# Designing a nanobody against a Pedobacter acyl dehydratase

How does a binder grip a surface that mixes greasy rings, exposed backbone and positive charge? This site on an acyl dehydratase from Pedobacter presents all three. Nonpolar groups gain from burial only if their shapes fit, while polar groups need partners to compensate for the water they give up.

Target sequence: MVIINSFEEYKAFLGSEIGASQWHKIEQNQIDKFADATLDFQWIHTDPEKAKNSSPFGSTIAHGYLTLSLIPYLWKQIADIQNVKMEVNYGIESFKFNKPVLVNDEVQLRAKLIAICDLRGITKVVIEANLDIKGQTKTAYTGNVVFLYHFK

Starting nanobody (VHH) sequence: QVQLQESGGGLVQAGGSLRLSCAAAGRTSSIAATGWFRQAPGKEREFVGTMLFVWDSSYYADSVKGRFIISRDNAKNTVYLQMNSLKPEDTAVYYCAASNDAYTPRDEYTYWGQGTQVTVSS

Predicted structure:
Amino acid sequence: MVIINSFEEYKAFLGSEIGASQWHKIEQNQIDKFADATLDFQWIHTDPEKAKNSSPFGSTIAHGYLTLSLIPYLWKQIADIQNVKMEVNYGIESFKFNKPVLVNDEVQLRAKLIAICDLRGITKVVIEANLDIKGQTKTAYTGNVVFLYHFK
Amino acid sequence: QVQLQESGGGLVQAGGSLRLSCAAAGRTSSIAATGWFRQAPGKEREFVGTMLFVWDSSYYADSVKGRFIISRDNAKNTVYLQMNSLKPEDTAVYYCAASNDAYTPRDEYTYWGQGTQVTVSS
Repeated sequence: MVIINSFEEYKAFLGSEIGASQWHKIEQNQIDKFADATLDFQWIHTDPEKAKNSSPFGSTIAHGYLTLSLIPYLWKQIADIQNVKMEVNYGIESFKFNKPVLVNDEVQLRAKLIAICDLRGITKVVIEANLDIKGQTKTAYTGNVVFLYHFK
Repeated sequence: QVQLQESGGGLVQAGGSLRLSCAAAGRTSSIAATGWFRQAPGKEREFVGTMLFVWDSSYYADSVKGRFIISRDNAKNTVYLQMNSLKPEDTAVYYCAASNDAYTPRDEYTYWGQGTQVTVSS
């Protein structure tokens, strides 16, 4: 885990990978809770017996948006941004899902700083996010997330 | 309005290899998945594997994982099943099937070929 205390410390990572999260196992109960929260009960996500017997995957799969929604959690395992008055999950850009994440797959977020600027005292960063699936070379997704910070 | 034609079946010794082809004709641009199925005499048809076109990814039944490989040639509208390390229990009629939906249940594929016989001798 990297500690970042200021705009200049953040900027030092420009063009580089900041780090990677721990591996996170996506279990059926997490998928079921996300389905309940988002009202997306499609059988491919929520019916393990039908998915085992009838799915092309041989199991249930996570919602793509569940894997996207884990970014703030996984990002906190990569970087600890300190001396902040305010931080905002501001945007998502150029995001593409490359393959489904199956139940009980383990995922890891890799984060690269691809842009940083000062907007009248607000730090805007663009992080390239790649979600790896353990034992696989193709990522579950690639895309950019935008964070805003106001440093003290 | 999709027609599928399998080819490449035949007799092969145990431990050998064989490549099946599934050529698609008609309105092929709507196909989202092409799967392989097989049926041995006196048994129900079983899922072998599928290629999901949106992710360019393939998924397999446990009985064939690591031995069978599905690939695609978009220019020829053809999907292949490479079968390696063949066993006598792989003997069956092999069918290709296609669907317009990537999440189609294994038993609900829309378009089916006529099948090609694969016989694996000991």

Numbering runs sequentially along each chain and follows no antibody scheme. All structures and binding changes here are computed predictions, and none has been measured.

At the start, the binder's CDR2 covers the middle and one side of the site: T50 meets target P56, while L52 and Y59 meet target F57. Binder W55 lies along target N98, K99 and P100 and makes a backbone hydrogen bond to target K138. In CDR3, Y103 contacts target F57 and I61, P105 rests on target W43, and R106 engages target S54 and S55.

Each variant is built from and compared with the reference, meaning the best design so far.

## 1. R106→H

Is the R106→H variant worth synthesizing if the goal is tighter binding?

Prediction: Yes, it is likely worth it.

Binder R106 lies against target S54 and S55, with a main-chain hydrogen bond to S54 and a bond to the S55 backbone. Histidine preserves these and extends the bonding to the backbone of target N53 and S54. Binder P105 also gains contact with target K50. A compact polar ring plausibly fits this exposed backbone better than a long, flexible chain. The variant becomes the reference.

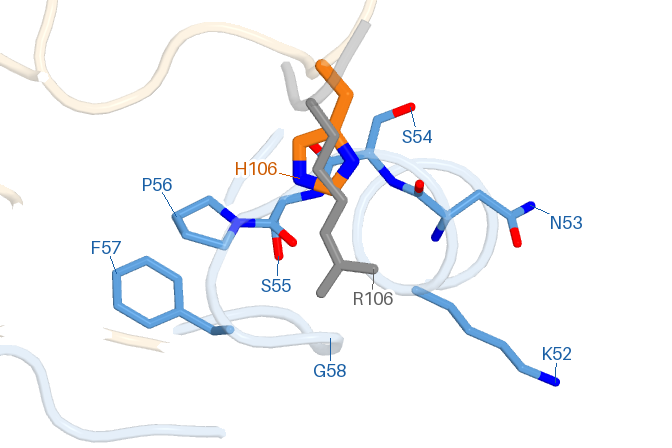
R106→H beside target N53, S54 and S55, with the old side chain gray, the new one orange and target residues blue. Only one of the repeated predictions is pictured each time, with dashes for its possible hydrogen bonds; a bond that most other predictions lack is treated as absent in the text.

## 2. L52→F

Does the L52→F variant lose affinity for the target?

Prediction: Yes, affinity is lost.

Binder L52, in CDR2, sits against target P56 and F57, and phenylalanine touches the same residues. The contacts do not explain the loss, though a larger, flatter side chain may fit less comfortably here. Leucine stays.

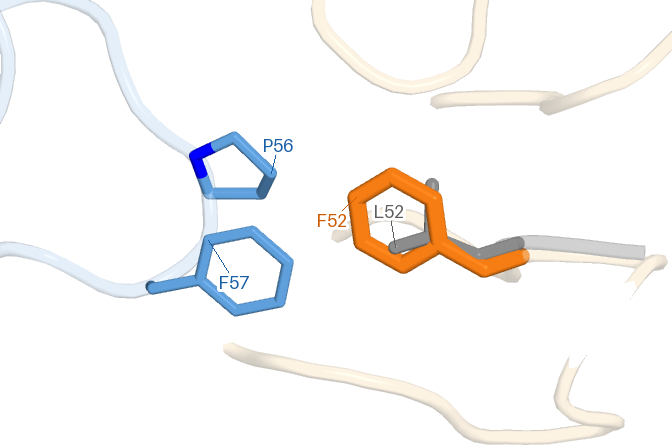
L52→F with target P56 and F57.

## 3. Y59→V

If we introduce Y59→V, does binding go down?

Prediction: Yes, it drops sharply.

In the reference, binder Y59 covers target P56 and F57. With valine, the model cannot place the nanobody reliably, so there are no new contacts to read. Valine is nonpolar but short, and probably cannot replace the broad face that tyrosine offers these rings.

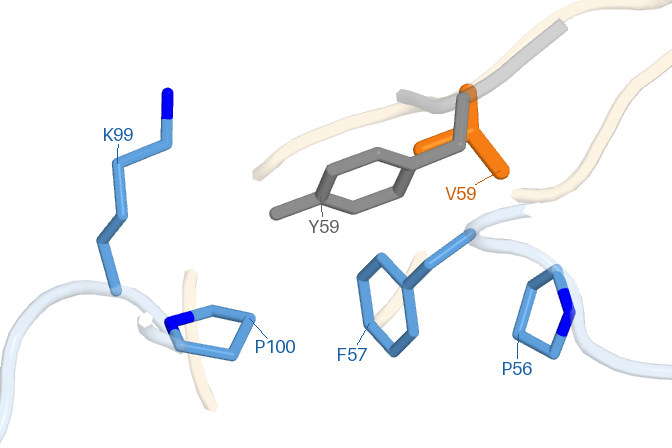
Y59→V near target P56, F57, K99 and P100.

## 4. Y59→S

Is Y59→S worth making for a tighter binder?

Prediction: No, it probably binds far worse.

Serine retains a hydroxyl but removes the ring that lies on target P56 and F57. Again no dependable bound arrangement emerges. A hydroxyl so close to the main chain seems a poor substitute for that surface, and tyrosine stays.

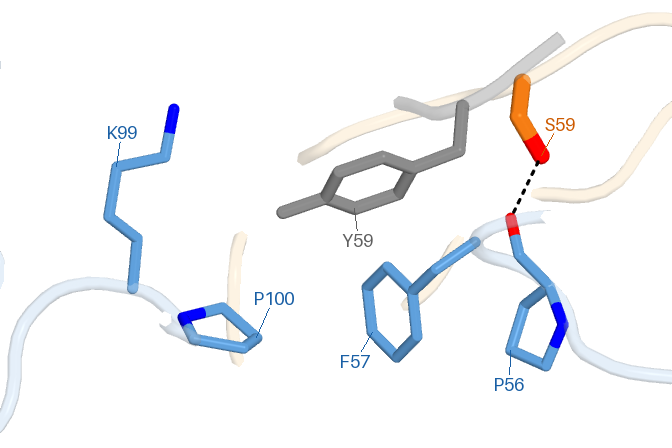
Y59→S near target P56, F57, K99 and P100.

## 5. S57→E

Does the S57→E variant give up affinity?

Prediction: No, it gains affinity.

Binder S57, in CDR2, only grazes target K138. Glutamate lies against target K99 and forms salt bridges with both K99 and K138. Its extra reach and negative charge suit these lysines, which likely accounts for the gain. This variant is the new reference.

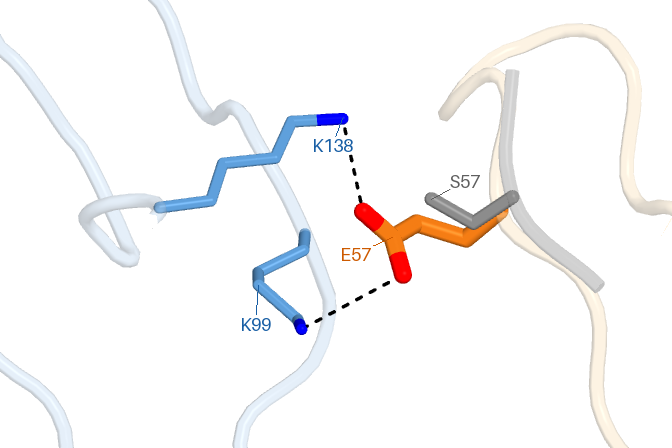
S57→E with target K99 and K138.

## 6. T50→L/Y59→R

If we introduce T50→L/Y59→R, does binding go down?

Prediction: Yes, it drops steeply.

Binder T50 touches target P56, and binder Y59 spans target P56 and F57. After both replacements, the binding geometry is too uncertain to interpret. Leucine may crowd the proline, and arginine brings charge to a nonpolar patch, but their effects cannot be separated. Neither is kept.

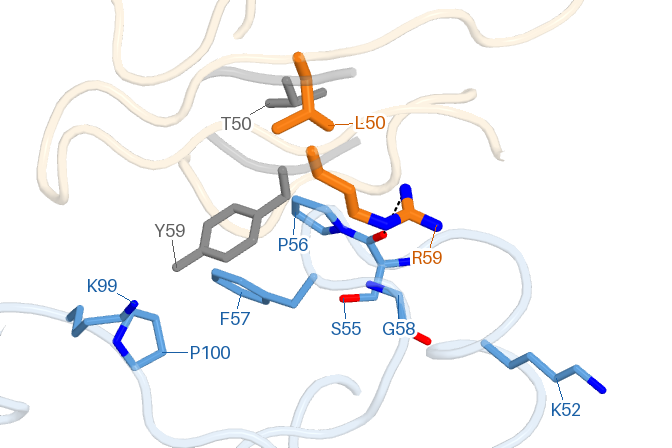
T50→L/Y59→R near target S55, P56, F57 and K99.

## 7. Y59→D

Would the Y59→D variant be worth synthesizing for tighter binding?

Prediction: No, it probably binds much more weakly.

Aspartate puts a short, charged group where tyrosine covers target P56 and F57, and the model finds no trustworthy placement. A carboxylate is costly to strip of water, and these rings offer it no complementary charge. The loss of aromatic surface could also be enough, as with valine and serine.

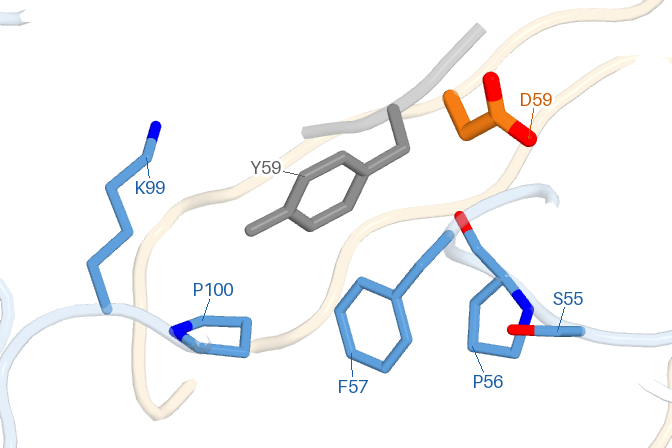
Y59→D near target P56, F57, K99 and P100.

## 8. Y59→T

Does the Y59→T variant lose affinity?

Prediction: Yes, a great deal is lost.

Like tyrosine, threonine touches target P56 and F57, and it adds a hydrogen bond to the P56 backbone. Meanwhile, binder framework residue F47 loses contact with target P56. The likely lesson is that touching the same residues need not mean covering them equally well, and a new hydrogen bond may not repay the difference.

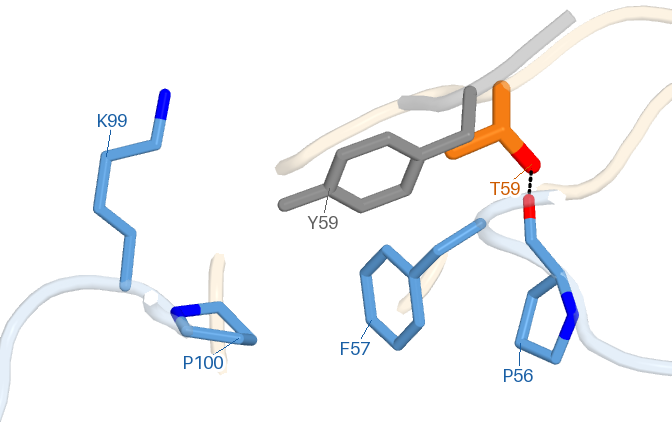
Y59→T with target P56, F57, K99 and P100.

## 9. T50→Q

If we make T50→Q, does binding fall?

Prediction: Yes, it falls a long way.

Threonine and glutamine at binder position 50 both meet target P56, but binder F47 no longer does in the variant. These contacts say little about why the loss is so large. A longer, polar side chain may be hard to accommodate against the proline. Threonine remains in the reference.

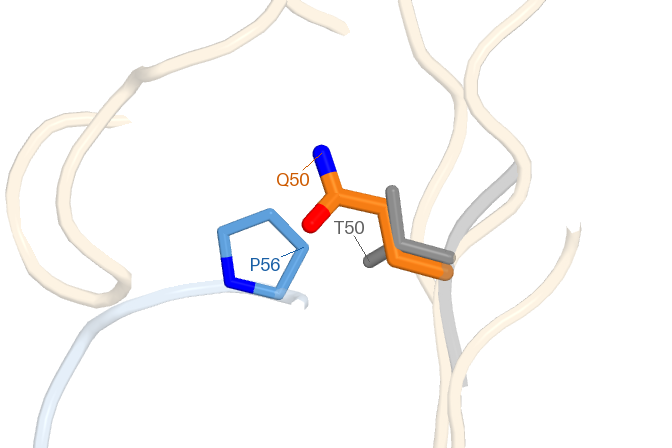
T50→Q with target P56.

## 10. Y59→F/Y103→N

Is the Y59→F/Y103→N variant worth synthesizing if the goal is tighter binding?

Prediction: No, it probably binds far worse.

Binder F59 keeps tyrosine's contacts with target P56 and F57 and adds target P100. In CDR3, N103 retains the backbone hydrogen bond that Y103 makes to target W43 but gives up the packing against target I44, F57 and I61. That lost nonpolar contact is a plausible cause, although neither replacement is tested alone. Both are dropped.

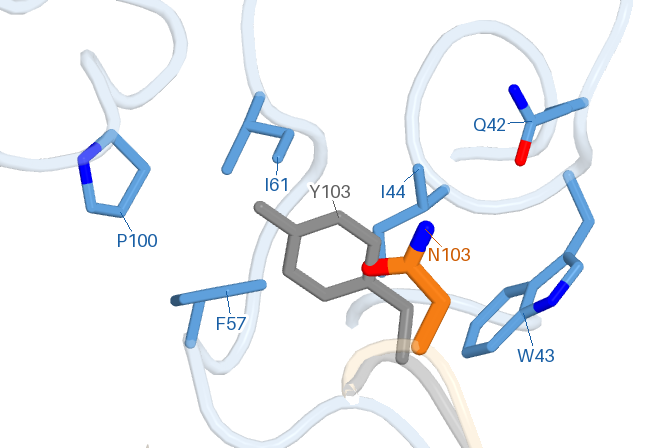
The Y103→N replacement near target W43, I44, F57 and I61.

## 11. T50→V/Y103→I

Does the T50→V/Y103→I variant lose affinity for the target?

Prediction: No, it gains affinity.

Binder V50 keeps the contact with target P56, exchanging threonine's hydroxyl for a methyl. Binder I103 gives up tyrosine's contact with target I61 and the backbone bond to target W43, but nestles among target W43, I44, P56 and F57. Both replacements put branched, nonpolar groups against nonpolar surface, and neither can be credited alone. Binder F47 loses target P56 here too, so that contact appears dispensable. Both replacements enter the reference.

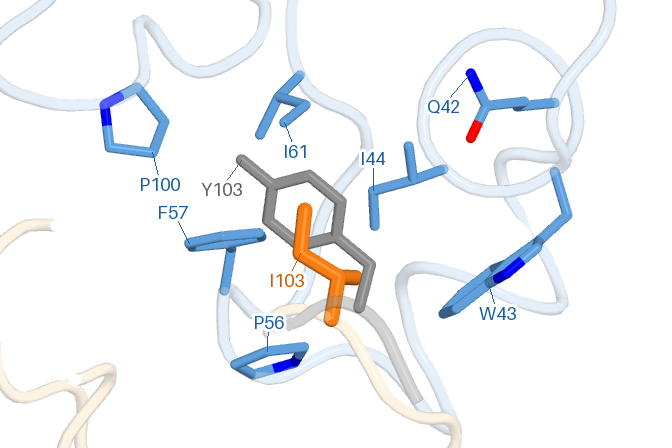
The Y103→I replacement with target W43, I44, P56, F57 and I61.

## 12. T104→A

If we introduce T104→A, does binding go down?

Prediction: Yes, it drops.

Binder T104, in CDR3, only brushes target W43, S54 and P56, as does alanine. The difference appears next door, where binder I103 loses contact with target W43, P56 and F57. Threonine may help hold the loop in a shape that presents I103 to the target, and it is retained.

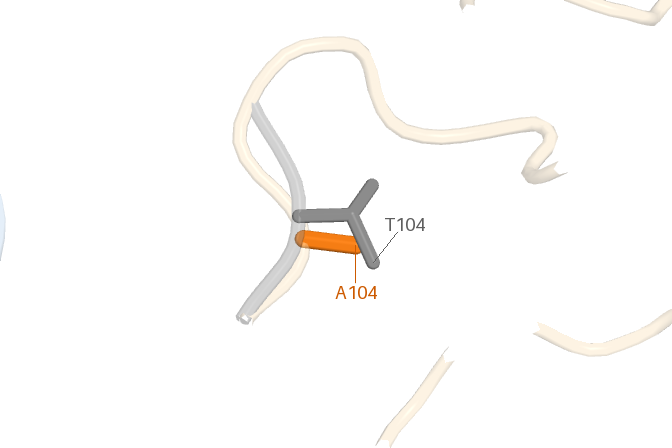
T104→A, with no target residue close enough to be drawn.

## 13. H106→Q

Is H106→Q worth making for tighter binding?

Prediction: No, it probably binds worse.

Glutamine keeps the main-chain bond and packing with target S54, along with the bond to the target S55 backbone. It loses histidine's other hydrogen bonding to S54 and its packing against S55, while binder I103 slips off target P56. As with arginine, a flexible polar chain seems to match this loop less well than the ring. Histidine stays.

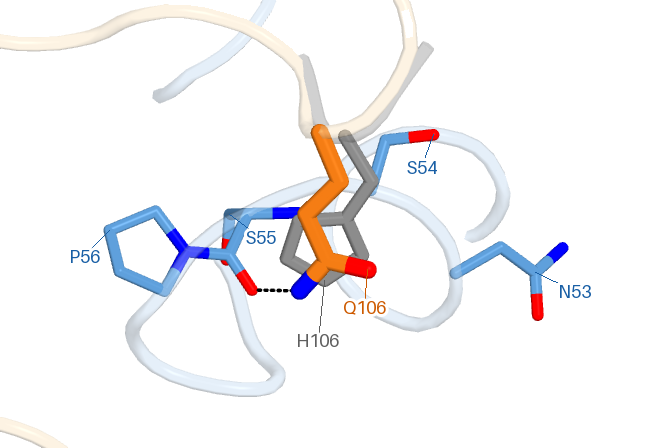
H106→Q with target N53, S54, S55 and P56.

## 14. D107→L

Does the D107→L variant give up affinity?

Prediction: Yes, it gives up a great deal.

Binder D107, in CDR3, makes only glancing contact with target S54, yet with leucine the model cannot settle on a reliable complex. So faint a contact does not explain the result. Aspartate may support the loop's shape or suit a water-exposed position, and it is kept.

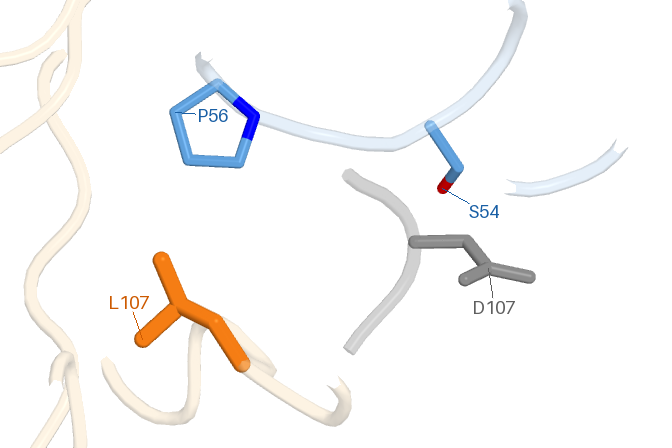
D107→L, with the variant laid onto the earlier design's pose, near target S54 and P56.

## 15. A102→P

If we make A102→P, does binding go down?

Prediction: No, it holds about steady.

Neither alanine nor proline at this CDR3 position has a persistent contact with the target. Proline restricts the backbone, which the loop apparently tolerates without benefit. The reference keeps alanine.

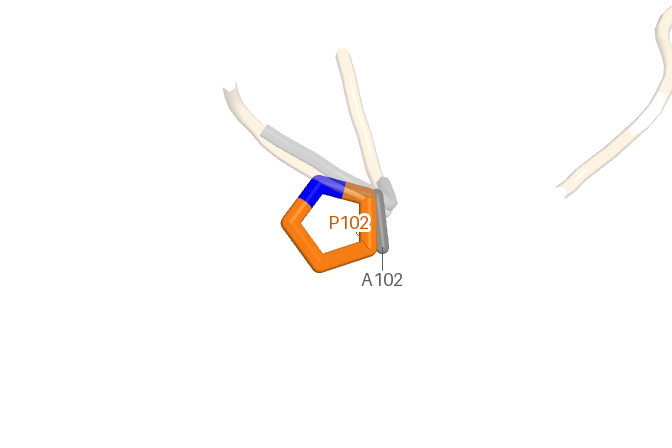
A102→P, with no target residue near enough to be shown.

## 16. I103→L

Is the I103→L variant worth synthesizing for a tighter binder?

Prediction: No, it probably binds worse.

Binder I103 contacts target W43, I44, P56 and F57, whereas leucine retains only F57. Binder H106 also trades a backbone partner, target S54, for target N53. The side chains are isomers, so shape is the likely issue: isoleucine branches closer to the main chain and seems to fill this space better. It stays.

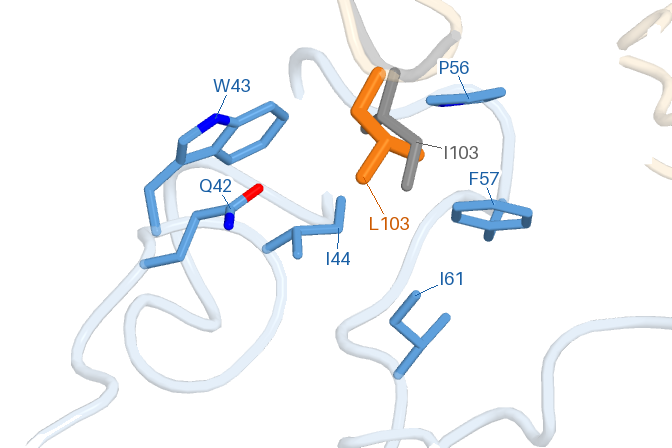
I103→L with target W43, I44, P56 and F57.

## 17. D107→Y

Does the D107→Y variant lose affinity?

Prediction: Yes, affinity is lost.

Aspartate skims target S54, and tyrosine merely skims target K50 and S54, while binder I103 loses contact with target P56. The ring thus adds little interface. Together with the leucine result, this suggests that aspartate serves CDR3 indirectly in a way that larger, uncharged residues do not.

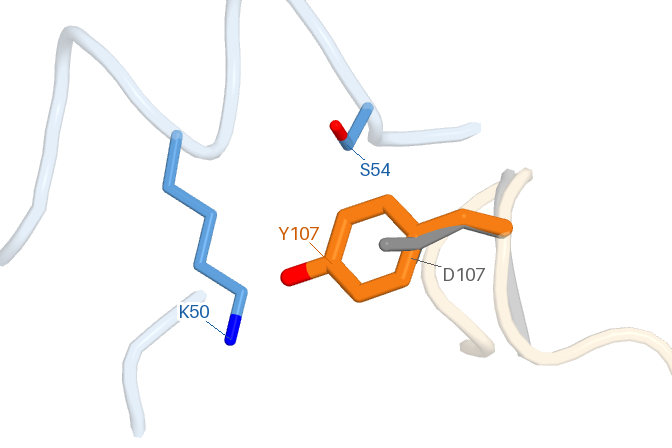
D107→Y with target K50 and S54.

## 18. D56→E

If we introduce D56→E, does binding go down?

Prediction: No, it is essentially unchanged.

Binder D56, in CDR2, has only marginal contact with target K138, and so does glutamate. The charge is the same and the extra length yields no salt bridge, so aspartate remains.

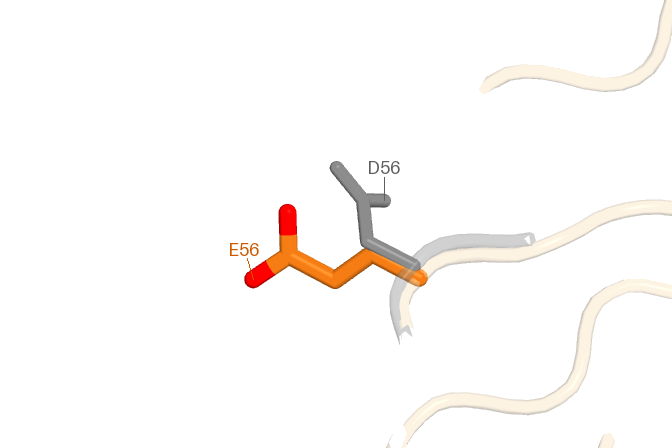
D56→E, with no target residue close enough to be drawn.

## The final design

The best design carries T50→V/S57→E/Y103→I/R106→H. It is predicted to bind far better than the starting nanobody, and its interface is modelled with confidence.

Final sequence: QVQLQESGGGLVQAGGSLRLSCAAAGRTSSIAATGWFRQAPGKEREFVGVMLFVWDESYYADSVKGRFIISRDNAKNTVYLQMNSLKPEDTAVYYCAASNDAITPHDEYTYWGQGTQVTVSS

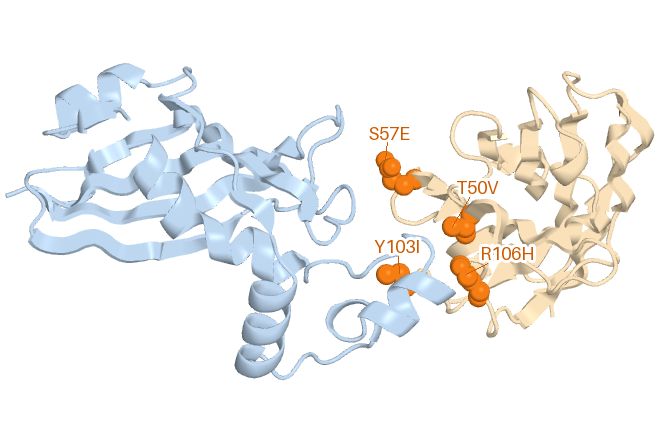
The whole final complex, with the target pale blue, the binder pale orange and side chains that differ from the start as orange spheres.

## What this target wants from a binder

The predictions favor closely fitted nonpolar side chains around target W43, I44, P56 and F57. On the binder, that means leucine at 52, tyrosine at 59, and the jointly introduced valine at 50 and isoleucine at 103. Binder W55 and P105 flank this core, against target N98–P100 and target W43 and K50 respectively, although neither is varied.

At the polar edges, the predictions favor histidine at binder position 106, bonding to the target S54–S55 backbone, and glutamate at binder position 57, pairing with target K99 and K138. Binder T104 and D107 appear worth keeping despite their faint contacts, while A102→P and D56→E offer no predicted gain.

On the binder, the predictions argue against small side chains at 59, glutamine at 50 or 106, phenylalanine at 52, leucine at 103 and bulky uncharged residues at 107. Overall, they favor matching shape over the target's nonpolar rings and placing charge where it can reach the target's lysines.